The target was nucleoside diphosphate kinase from Anopheles.

Target sequence: MITLAIVKPHCLKNPIAYQTIQQMLIESGLKVVARKRINLSRDEAEKFYEEHRNKFFFRRLVSLMTSGPSEVVLLSGNDAIQQWRNLMGPTKVLKSVYSHPACIRSCFGLTDTRNATHGSDSEQSVMIERQFFFGDATQ

Starting minibinder sequence: MSEEFKKELEELKKELDELIEKGASKEELIKFFLKYKKFLKRVYDSPPDEFKDKEFRQKAFNVITKFRKEIKKLSQ

Predicted starting complex, target first:
Amino acid sequence: MITLAIVKPHCLKNPIAYQTIQQMLIESGLKVVARKRINLSRDEAEKFYEEHRNKFFFRRLVSLMTSGPSEVVLLSGNDAIQQWRNLMGPTKVLKSVYSHPACIRSCFGLTDTRNATHGSDSEQSVMIERQFFFGDATQ
Amino acid sequence: MSEEFKKELEELKKELDELIEKGASKEELIKFFLKYKKFLKRVYDSPPDEFKDKEFRQKAFNVITKFRKEIKKLSQ
Repeated sequence: MITLAIVKPHCLKNPIAYQTIQQMLIESGLKVVARKRINLSRDEAEKFYEEHRNKFFFRRLVSLMTSGPSEVVLLSGNDAIQQWRNLMGPTKVLKSVYSHPACIRSCFGLTDTRNATHGSDSEQSVMIERQFFFGDATQ
Repeated sequence: MSEEFKKELEELKKELDELIEKGASKEELIKFFLKYKKFLKRVYDSPPDEFKDKEFRQKAFNVITKFRKEIKKLSQ
């Protein structure tokens, strides 16, 4: 099984967070299949977040994801989507500090919007997001 | 200026070691970690960037690793 993960700009620029995430991947047994550093343009970020276009937080999400480079990662594992989402922890960062103190978001999340990482929520989302970031283009 | 952050990091590392040795509760460890996150944010927001210092970076990483190991044991 494959999942797509993103280390968001505020997390990627934190070398302590990045090093810890790499160690957590090793401990979990998730394998990195591909990785890519990308500076999302505004248009790309708006397309990625299209389902949230009418939400009050949409502009904040776009601003966050265009604020610097991200690292997009394809991970493989027996239950990769759930394994990575378990490592990330709950989206609500302040609550996760007490319920899941060892997860990525508890350790390195700053706010519910600046929550360190992204993970695909379904196999369908993996297919869409993988095409978005990696496509079928030959190198 | 960087010596002040280095000294503070050593004090925080010692505090964690003492909490672990005395068998501190999950709540006490979480309170420590909230303090530690505030410290790291101050370092992160302060020029020059101390995270370019490999020794400082490794020591800061080791504190998080030790905290995570200990908190996982208490959550089993």

All structures and binding effects here are model predictions, and experiments might show something different.

## Candidate 1: K37D and R68L

The binder's Lys37, in helix 2, hydrogen-bonded to the backbone of target Ser106. Its Arg68, in helix 4, lay against target Met24 and Cys107 and bonded to the Ala102 backbone. When K37D and R68L were evaluated together, the predicted effect on binding was unfavorable.

Asp37 only grazed the target, Leu68 kept just Ala102, and binder Leu34 lost target Val97. Neither new side chain could donate a hydrogen bond to a backbone carbonyl, a likely cost.

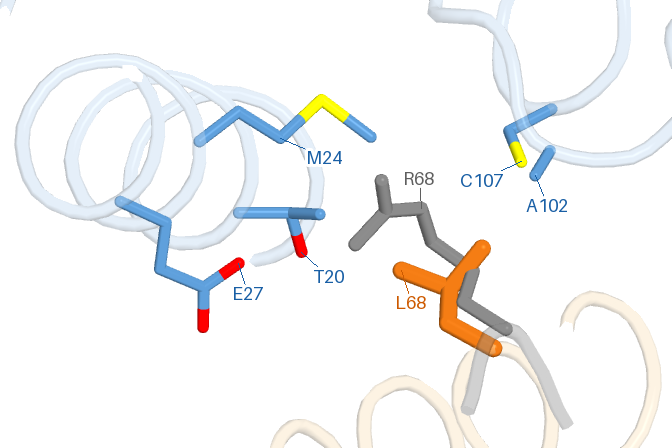
R68L near target Met24, Ala102 and Cys107, with the old side chain gray, the new one orange and target residues blue. Only one of the repeated predictions is pictured each time, with dashes for its possible hydrogen bonds; the text follows the consensus of the predictions, so the two can differ.

## Candidate 2: A60M and F61K

In helix 4, Ala60 touched target Ile16, and Phe61 covered target Gln19 and Thr20. The pair A60M and F61K was flagged as probably binding far more loosely than the incumbent.

Met60 still met Ile16, while Lys61 reached Ile16 and Gln19 but not Thr20. Crowding around Ile16 or loss of the ring may have contributed, but the two could not be separated.

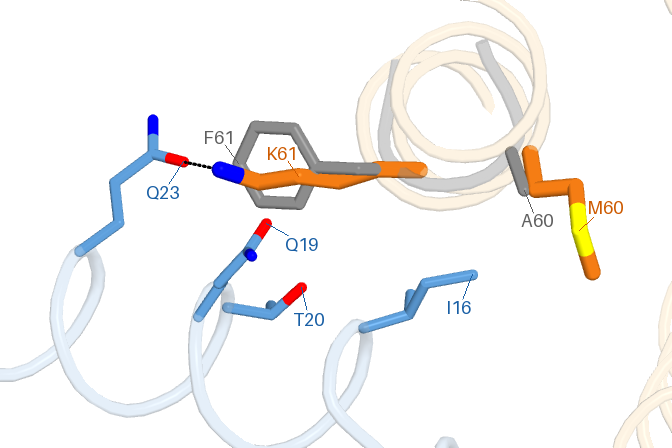
A60M and F61K beside target Ile16, Gln19 and Thr20.

## Candidate 3: I64W

Ile64, in helix 4, sat against the target's hydrophobic Ile16 and Phe108. I64W was predicted to be strongly unfavorable for binding.

The model could no longer place the binder reliably. Tryptophan is hydrophobic too, but its double ring was probably too large for this space.

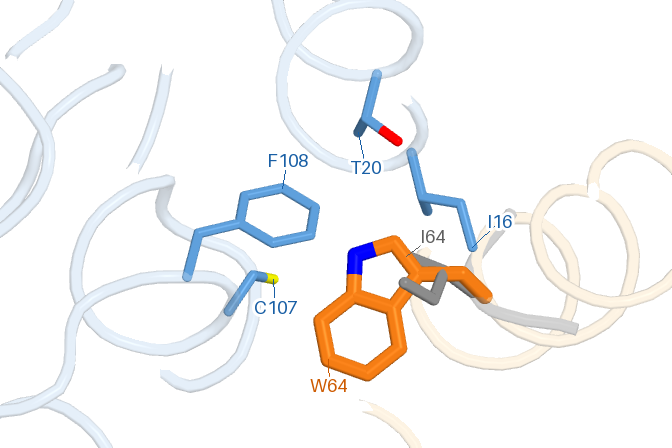
I64W near target Ile16, Cys107 and Phe108.

## Candidate 4: R57K and I64Y

Arg57, in helix 4, rested on target Pro15 and Ile16, and Ile64 on Ile16 and Phe108. With R57K and I64Y, the modelled complex was much less stable.

No dependable binding arrangement emerged. A second bulky ring at 64 suggested crowding again, although R57K might have shared the blame.

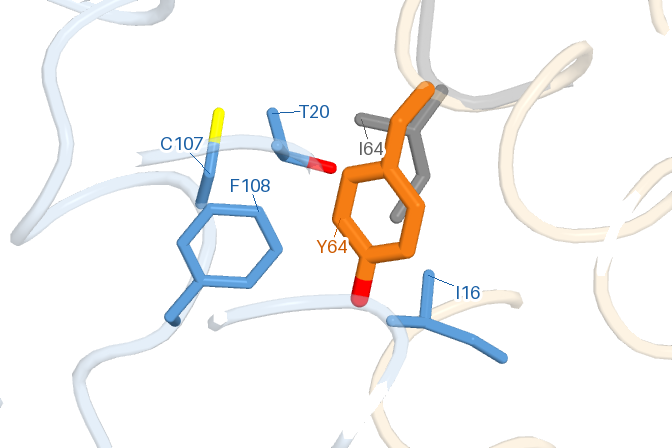
I64Y near target Ile16, Thr20 and Phe108.

## Candidate 5: F32L, F33Y and I64N

In helix 2, Phe32 had no consistent target contact and Phe33 touched target Cys107, while Ile64 met Ile16 and Phe108. On this prediction, F32L, F33Y and I64N would make binding much weaker.

The binder's position was again uncertain. Polar groups at 33 and 64 may have been costly to bury, since they would shed water without necessarily finding hydrogen-bond partners.

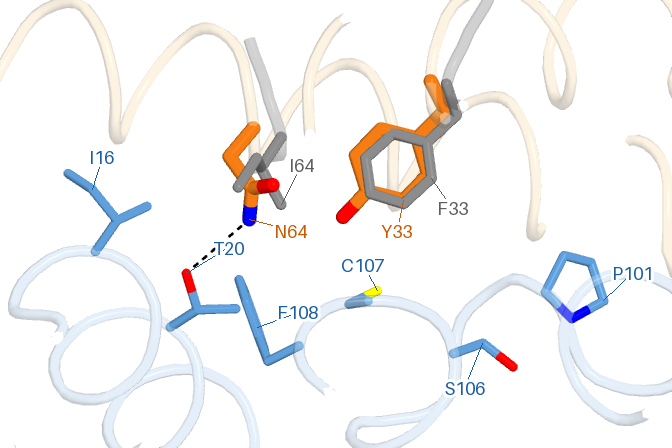
I64N and F33Y near target Ile16, Cys107 and Phe108.

## Candidate 6: R57Q

Binder Arg57 lay across target Pro15 and Ile16. R57Q, which substituted a shorter, neutral side chain, likely favored complex formation, and this candidate became the incumbent.

Gln57 kept only Pro15, so the contacts did not explain the gain. Removing a positive charge beside a nonpolar patch was one possible benefit.

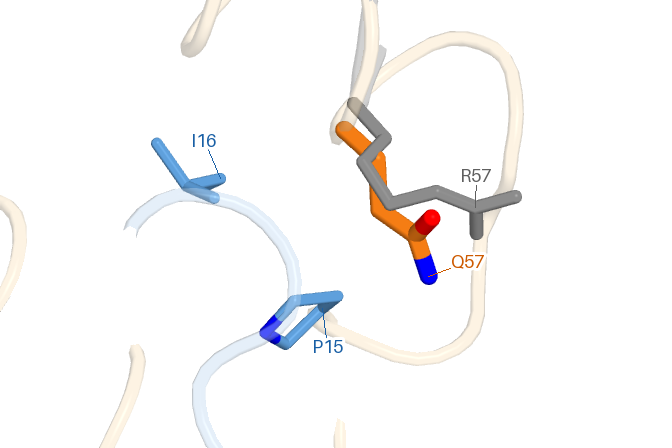
R57Q beside target Pro15 and Ile16.

## Candidate 7: I71L

Ile71, in helix 4, contacted Pro101 and Ala102 in a target loop. I71L was assessed for its effect on binding, and the computed call was unfavorable.

Leu71 held Pro101 alone, and binder Arg68 lost its bond to the Ala102 backbone while Lys72 lost Ala102 too. Leucine branches farther from the backbone than isoleucine, so shape apparently mattered even at equal size.

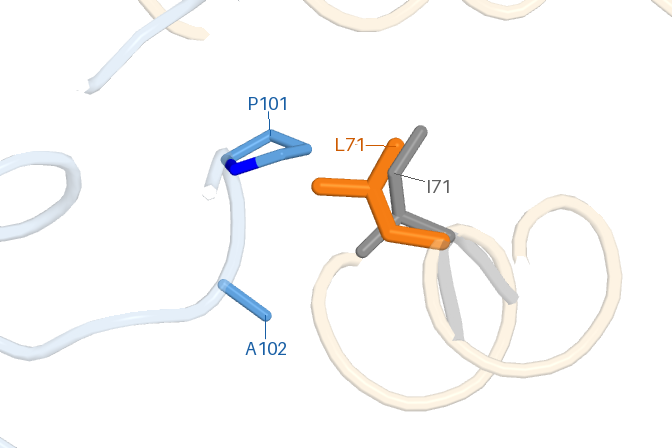
I71L beside target Pro101 and Ala102.

## Candidate 8: F61R, F67H and I71R

Along helix 4, Phe61 now covered target Gln19, Thr20 and Gln23, Phe67 brushed Pro101, and Ile71 met Pro101 and Ala102. The combination of F61R, F67H and I71R was flagged as probably far looser than the incumbent.

The model found no reliable placement. Three hydrophobic side chains had become polar or charged at once, so no single edit could be blamed.

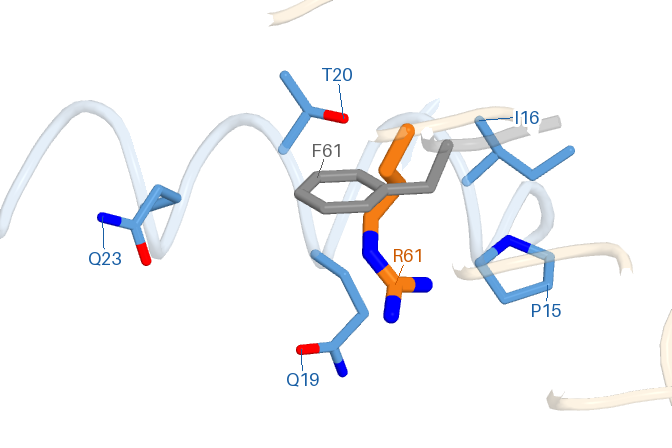
F61R near target Ile16, Gln19, Thr20 and Gln23.

## Candidate 9: F61N

The ring of binder Phe61 spanned Gln19, Thr20 and Gln23 on a target helix. F61N was predicted to be unfavorable for binding.

Asn61 touched Gln19 and hydrogen-bonded to Thr20, but missed Gln23. The new bond apparently did not repay the surface coverage given up by a smaller side chain.

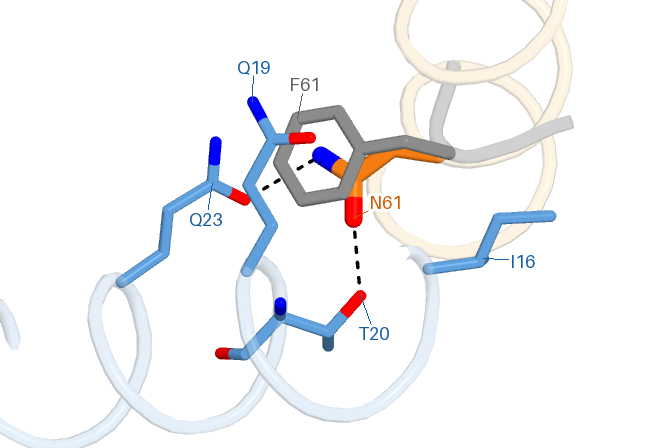
F61N beside target Gln19, Thr20 and Gln23.

## Candidate 10: I30N

Ile30, in helix 2, nestled against target Tyr98 and Pro101. Once the binder acquired I30N, the computed complex was far less stable.

Asn30 only skimmed Val97 and Pro101. This isolated edit suggested that the target's rings were best matched by a nonpolar side chain fitting closely against them.

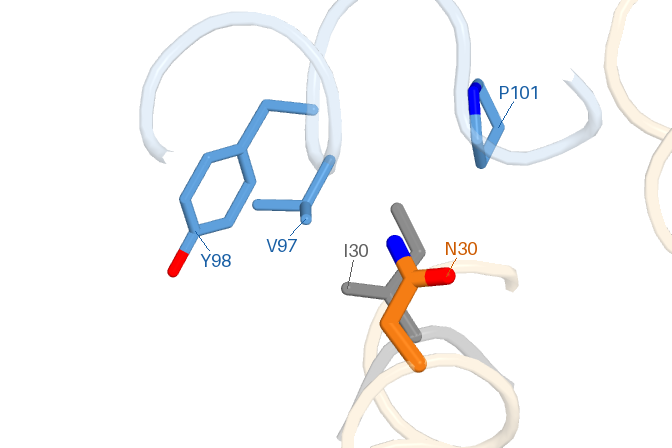
I30N near target Val97, Tyr98 and Pro101.

## Candidate 11: F61R and F67Y

Binder Phe61 covered target Gln19, Thr20 and Gln23, whereas Phe67 made only slight contact with Pro101. On this prediction, F61R and F67Y would make binding stronger, and both passed into the new incumbent.

Arg61 lay along Ile16 and Gln19, and Tyr67 hydrogen-bonded to the Pro101 backbone. The added hydroxyl and arginine's long carbon stem were both plausible contributors. F61R had also appeared in candidate 8, so its companions evidently mattered.

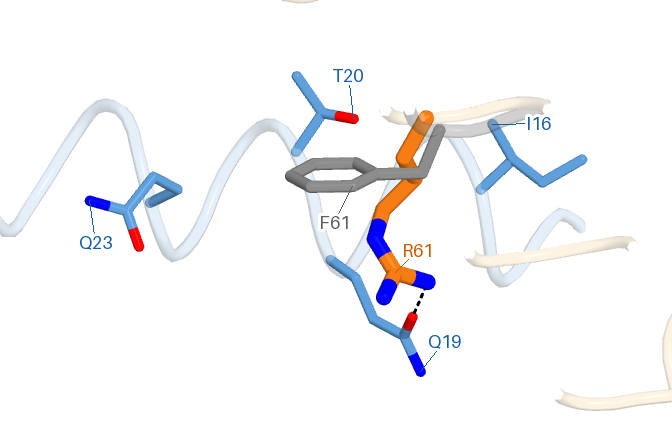
F61R beside target Ile16, Gln19 and Thr20.

## Candidate 12: F33H

Binder Phe33 rested against target Cys107. F33H, which installed a smaller, polar ring, likely disfavored complex formation by a wide margin, so the incumbent stayed.

The binder shifted on the target. His33 bonded to Asn14 and touched Ile16, while binder Gln57 and Arg61 lost the contacts they had with Ile16 in the incumbent. The nonpolar ring had probably helped hold the binder in register.

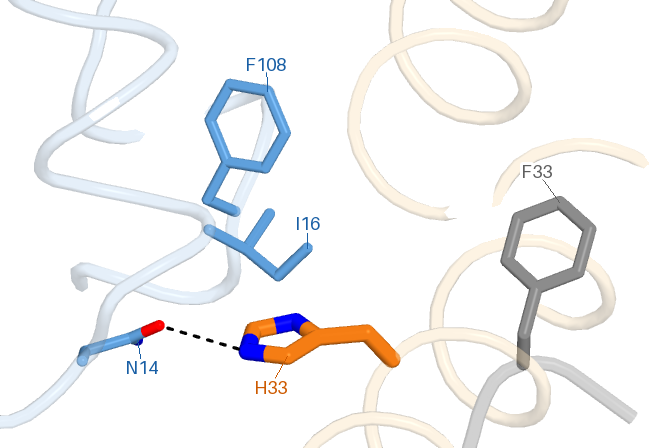
F33H near target Asn14, Ile16 and Phe108, with the old binder superimposed on the new pose.

## Candidate 13: K26R, A60Y and R68Y

Lys26, in helix 2, touched target Pro101, and Ala60 touched Ile16. Arg68 contacted Met24, Ala102 and Cys107 and bonded to the Ala102 backbone. K26R, A60Y and R68Y were evaluated jointly, and the predicted effect was unfavorable.

Arg26 gained a bond to the Tyr98 backbone and Tyr60 one to Asn14. Tyr68 kept its neighbors but not the backbone bond, and binder Lys41 came close to target Arg114. The lost bond and that charge repulsion may have outweighed the gains.

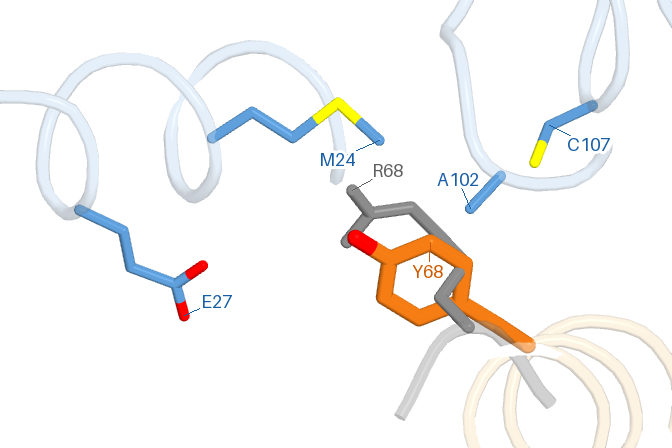
R68Y beside target Met24, Ala102 and Cys107.

## Candidate 14: I30L and I64N

Binder Ile30 met target Tyr98 and Pro101, and Ile64 leaned on Phe108. Together, I30L and I64N were flagged as probably much looser than the incumbent.

Leu30 traded both partners for Val97. Asn64 stayed against Phe108, while binder Phe51, in helix 3, lost Pro15. A changed shape at 30 and a polar amide beside an aromatic ring were both possible causes.

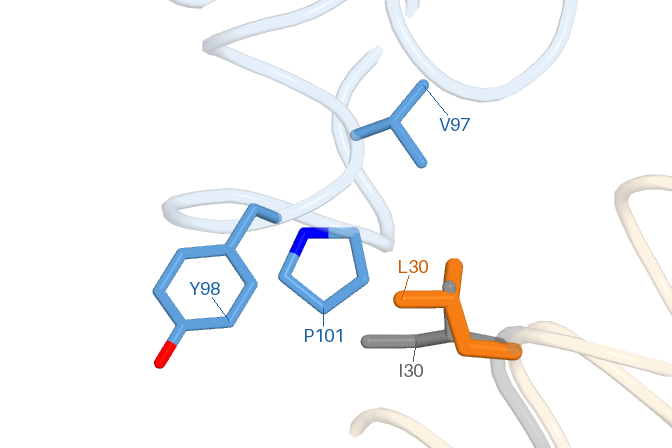
I30L near target Val97, Tyr98 and Pro101.

## Candidate 15: K37T and I71M

Binder Lys37 bonded to the backbones of target Ser106 and Gly109 and touched Cys107, while Ile71 contacted Pro101 and Ala102. K37T with I71M was computed to be strongly unfavorable for binding.

Thr37 seemed too short to make the backbone bonds. Met71 kept only Pro101 and Lys72 lost Ala102, echoing I71L, so both edits may have loosened the fit.

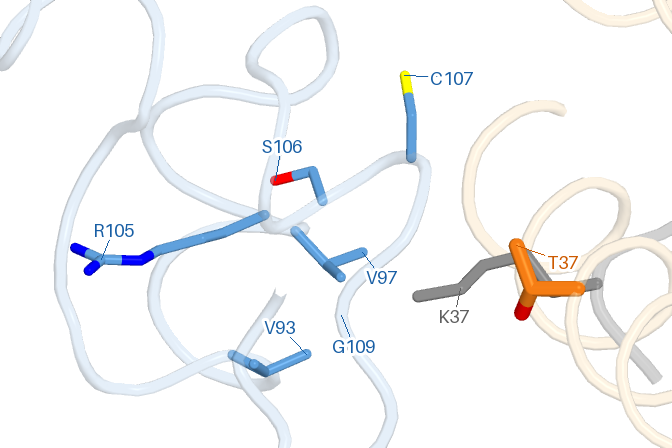
K37T near target Ser106, Cys107 and Gly109.

## Candidate 16: I30R and R61A

Binder Ile30 sat against target Tyr98 and Pro101, and Arg61 against Ile16 and Gln19. With I30R and R61A in place, the predicted complex was less stable.

Both new residues made only glancing contact. Binder Lys26 lost Pro101, Leu34 lost Val97 and Lys37 lost its Gly109 bond, although Gln57 gained a bond to Gln19. Poorer packing at both edited sites was the likely explanation.

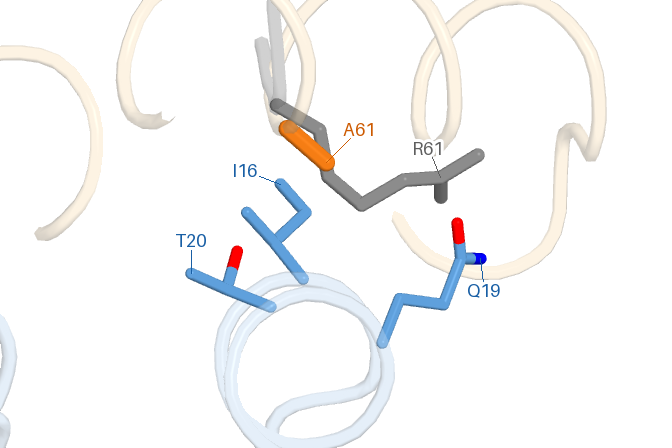
R61A near target Ile16, Gln19 and Thr20.

## Candidate 17: K72S

Lys72, late in helix 4, touched target Ala102. On this prediction, K72S would make binding about the same, and the incumbent was retained.

Ser72 scarcely reached Ala102. That contact probably contributed little, a reminder that touching the target need not make a residue important.

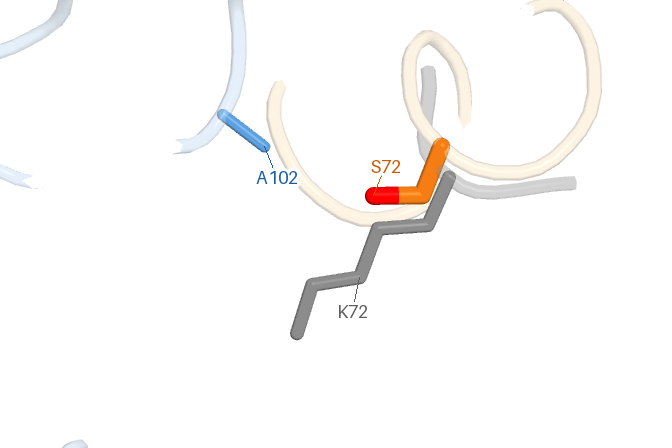
K72S beside target Ala102.

## Candidate 18: Y44H, R61K and S75D

Tyr44, in helix 2, touched and hydrogen-bonded to target Asn14. Arg61 met Ile16 and Gln19, and Ser75, at the end of helix 4, grazed Pro101. Y44H, R61K and S75D likely left complex formation about unchanged, and none was carried forward.

His44 only brushed Lys13, and Asp75 remained marginal. Lys61 kept Gln19 and bonded to Gln23, while Gln57 bonded to Gln19. Gains and losses may have cancelled.

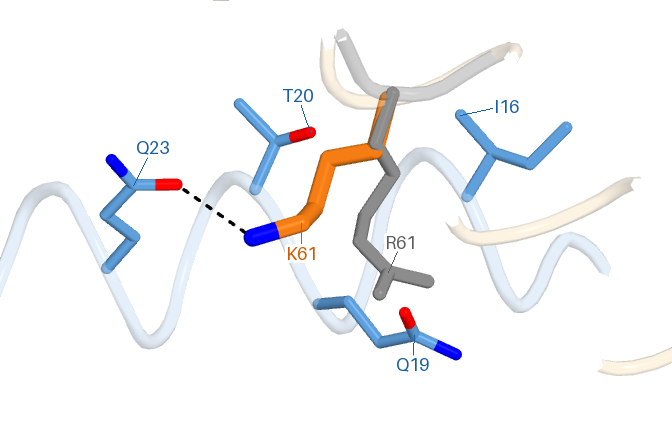
R61K beside target Ile16, Gln19 and Gln23.

## Candidate 19: Y44M, R61Y and I64V

Binder Tyr44 bonded to target Asn14, Arg61 lay along Ile16 and Gln19, and Ile64 contacted Phe108. When Y44M, R61Y and I64V were evaluated together, the predicted effect was favorable, and all three were kept.

Met44 rested against Lys13 and Asn14, Tyr61 covered Ile16, Gln19 and Thr20, and Val64 met both Ile16 and Phe108. A broad ring beside a compact hydrophobic residue may have fitted more closely, though no edit was isolated.

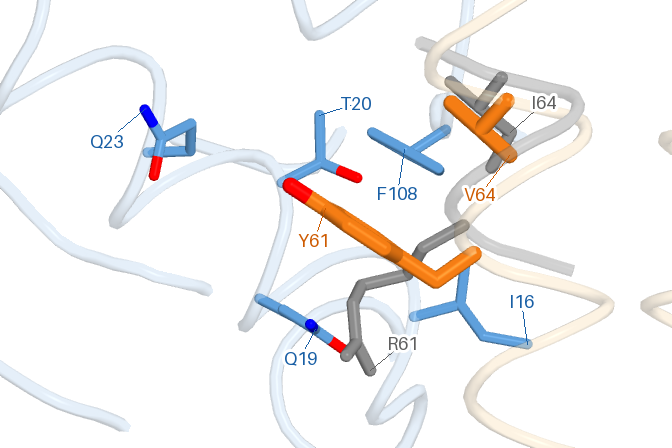
R61Y and I64V beside target Ile16, Gln19, Thr20 and Phe108.

## What the predictions favored

The best design overall was candidate 19, carrying Y44M, R57Q, F61Y, I64V and F67Y relative to the start. Its predicted binding was far better than the starting design's, and its interface was modelled with confidence.

Final sequence: MSEEFKKELEELKKELDELIEKGASKEELIKFFLKYKKFLKRVMDSPPDEFKDKEFQQKAYNVVTKYRKEIKKLSQ

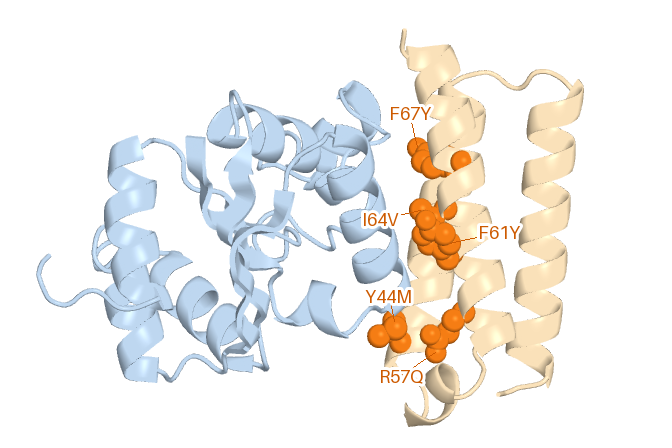
The final complex, with the target pale blue, the binder pale orange and side chains that differ from the start as orange spheres.

Binder helices 2 and 4 carried most of the interface. The predictions favored closely fitting nonpolar side chains: Ile30 against target Tyr98 and Pro101, Phe33 against Cys107, and Ile71 against Pro101 and Ala102. Single edits supported each of these. Position 64 appeared to need a compact hydrophobic residue, valine or isoleucine, against target Ile16 and Phe108.

The favored designs also had long hydrogen-bond donors reaching the target's backbone: Lys37 to Ser106 and Gly109, Tyr67 to Pro101, and Arg68 to Ala102. That evidence came only from combined edits. Neutral glutamine was preferred to arginine at 57, and position 61 did best with a large side chain lying across the target helix around Gln19. Position 72, and apparently 44, tolerated change.

The predictions argued against large rings or asparagine at 64, polar residues at 30 and 33, reshaping Ile71, and shortening the donors at 37 and 68. They also argued against giving up a close nonpolar fit merely to gain a hydrogen bond.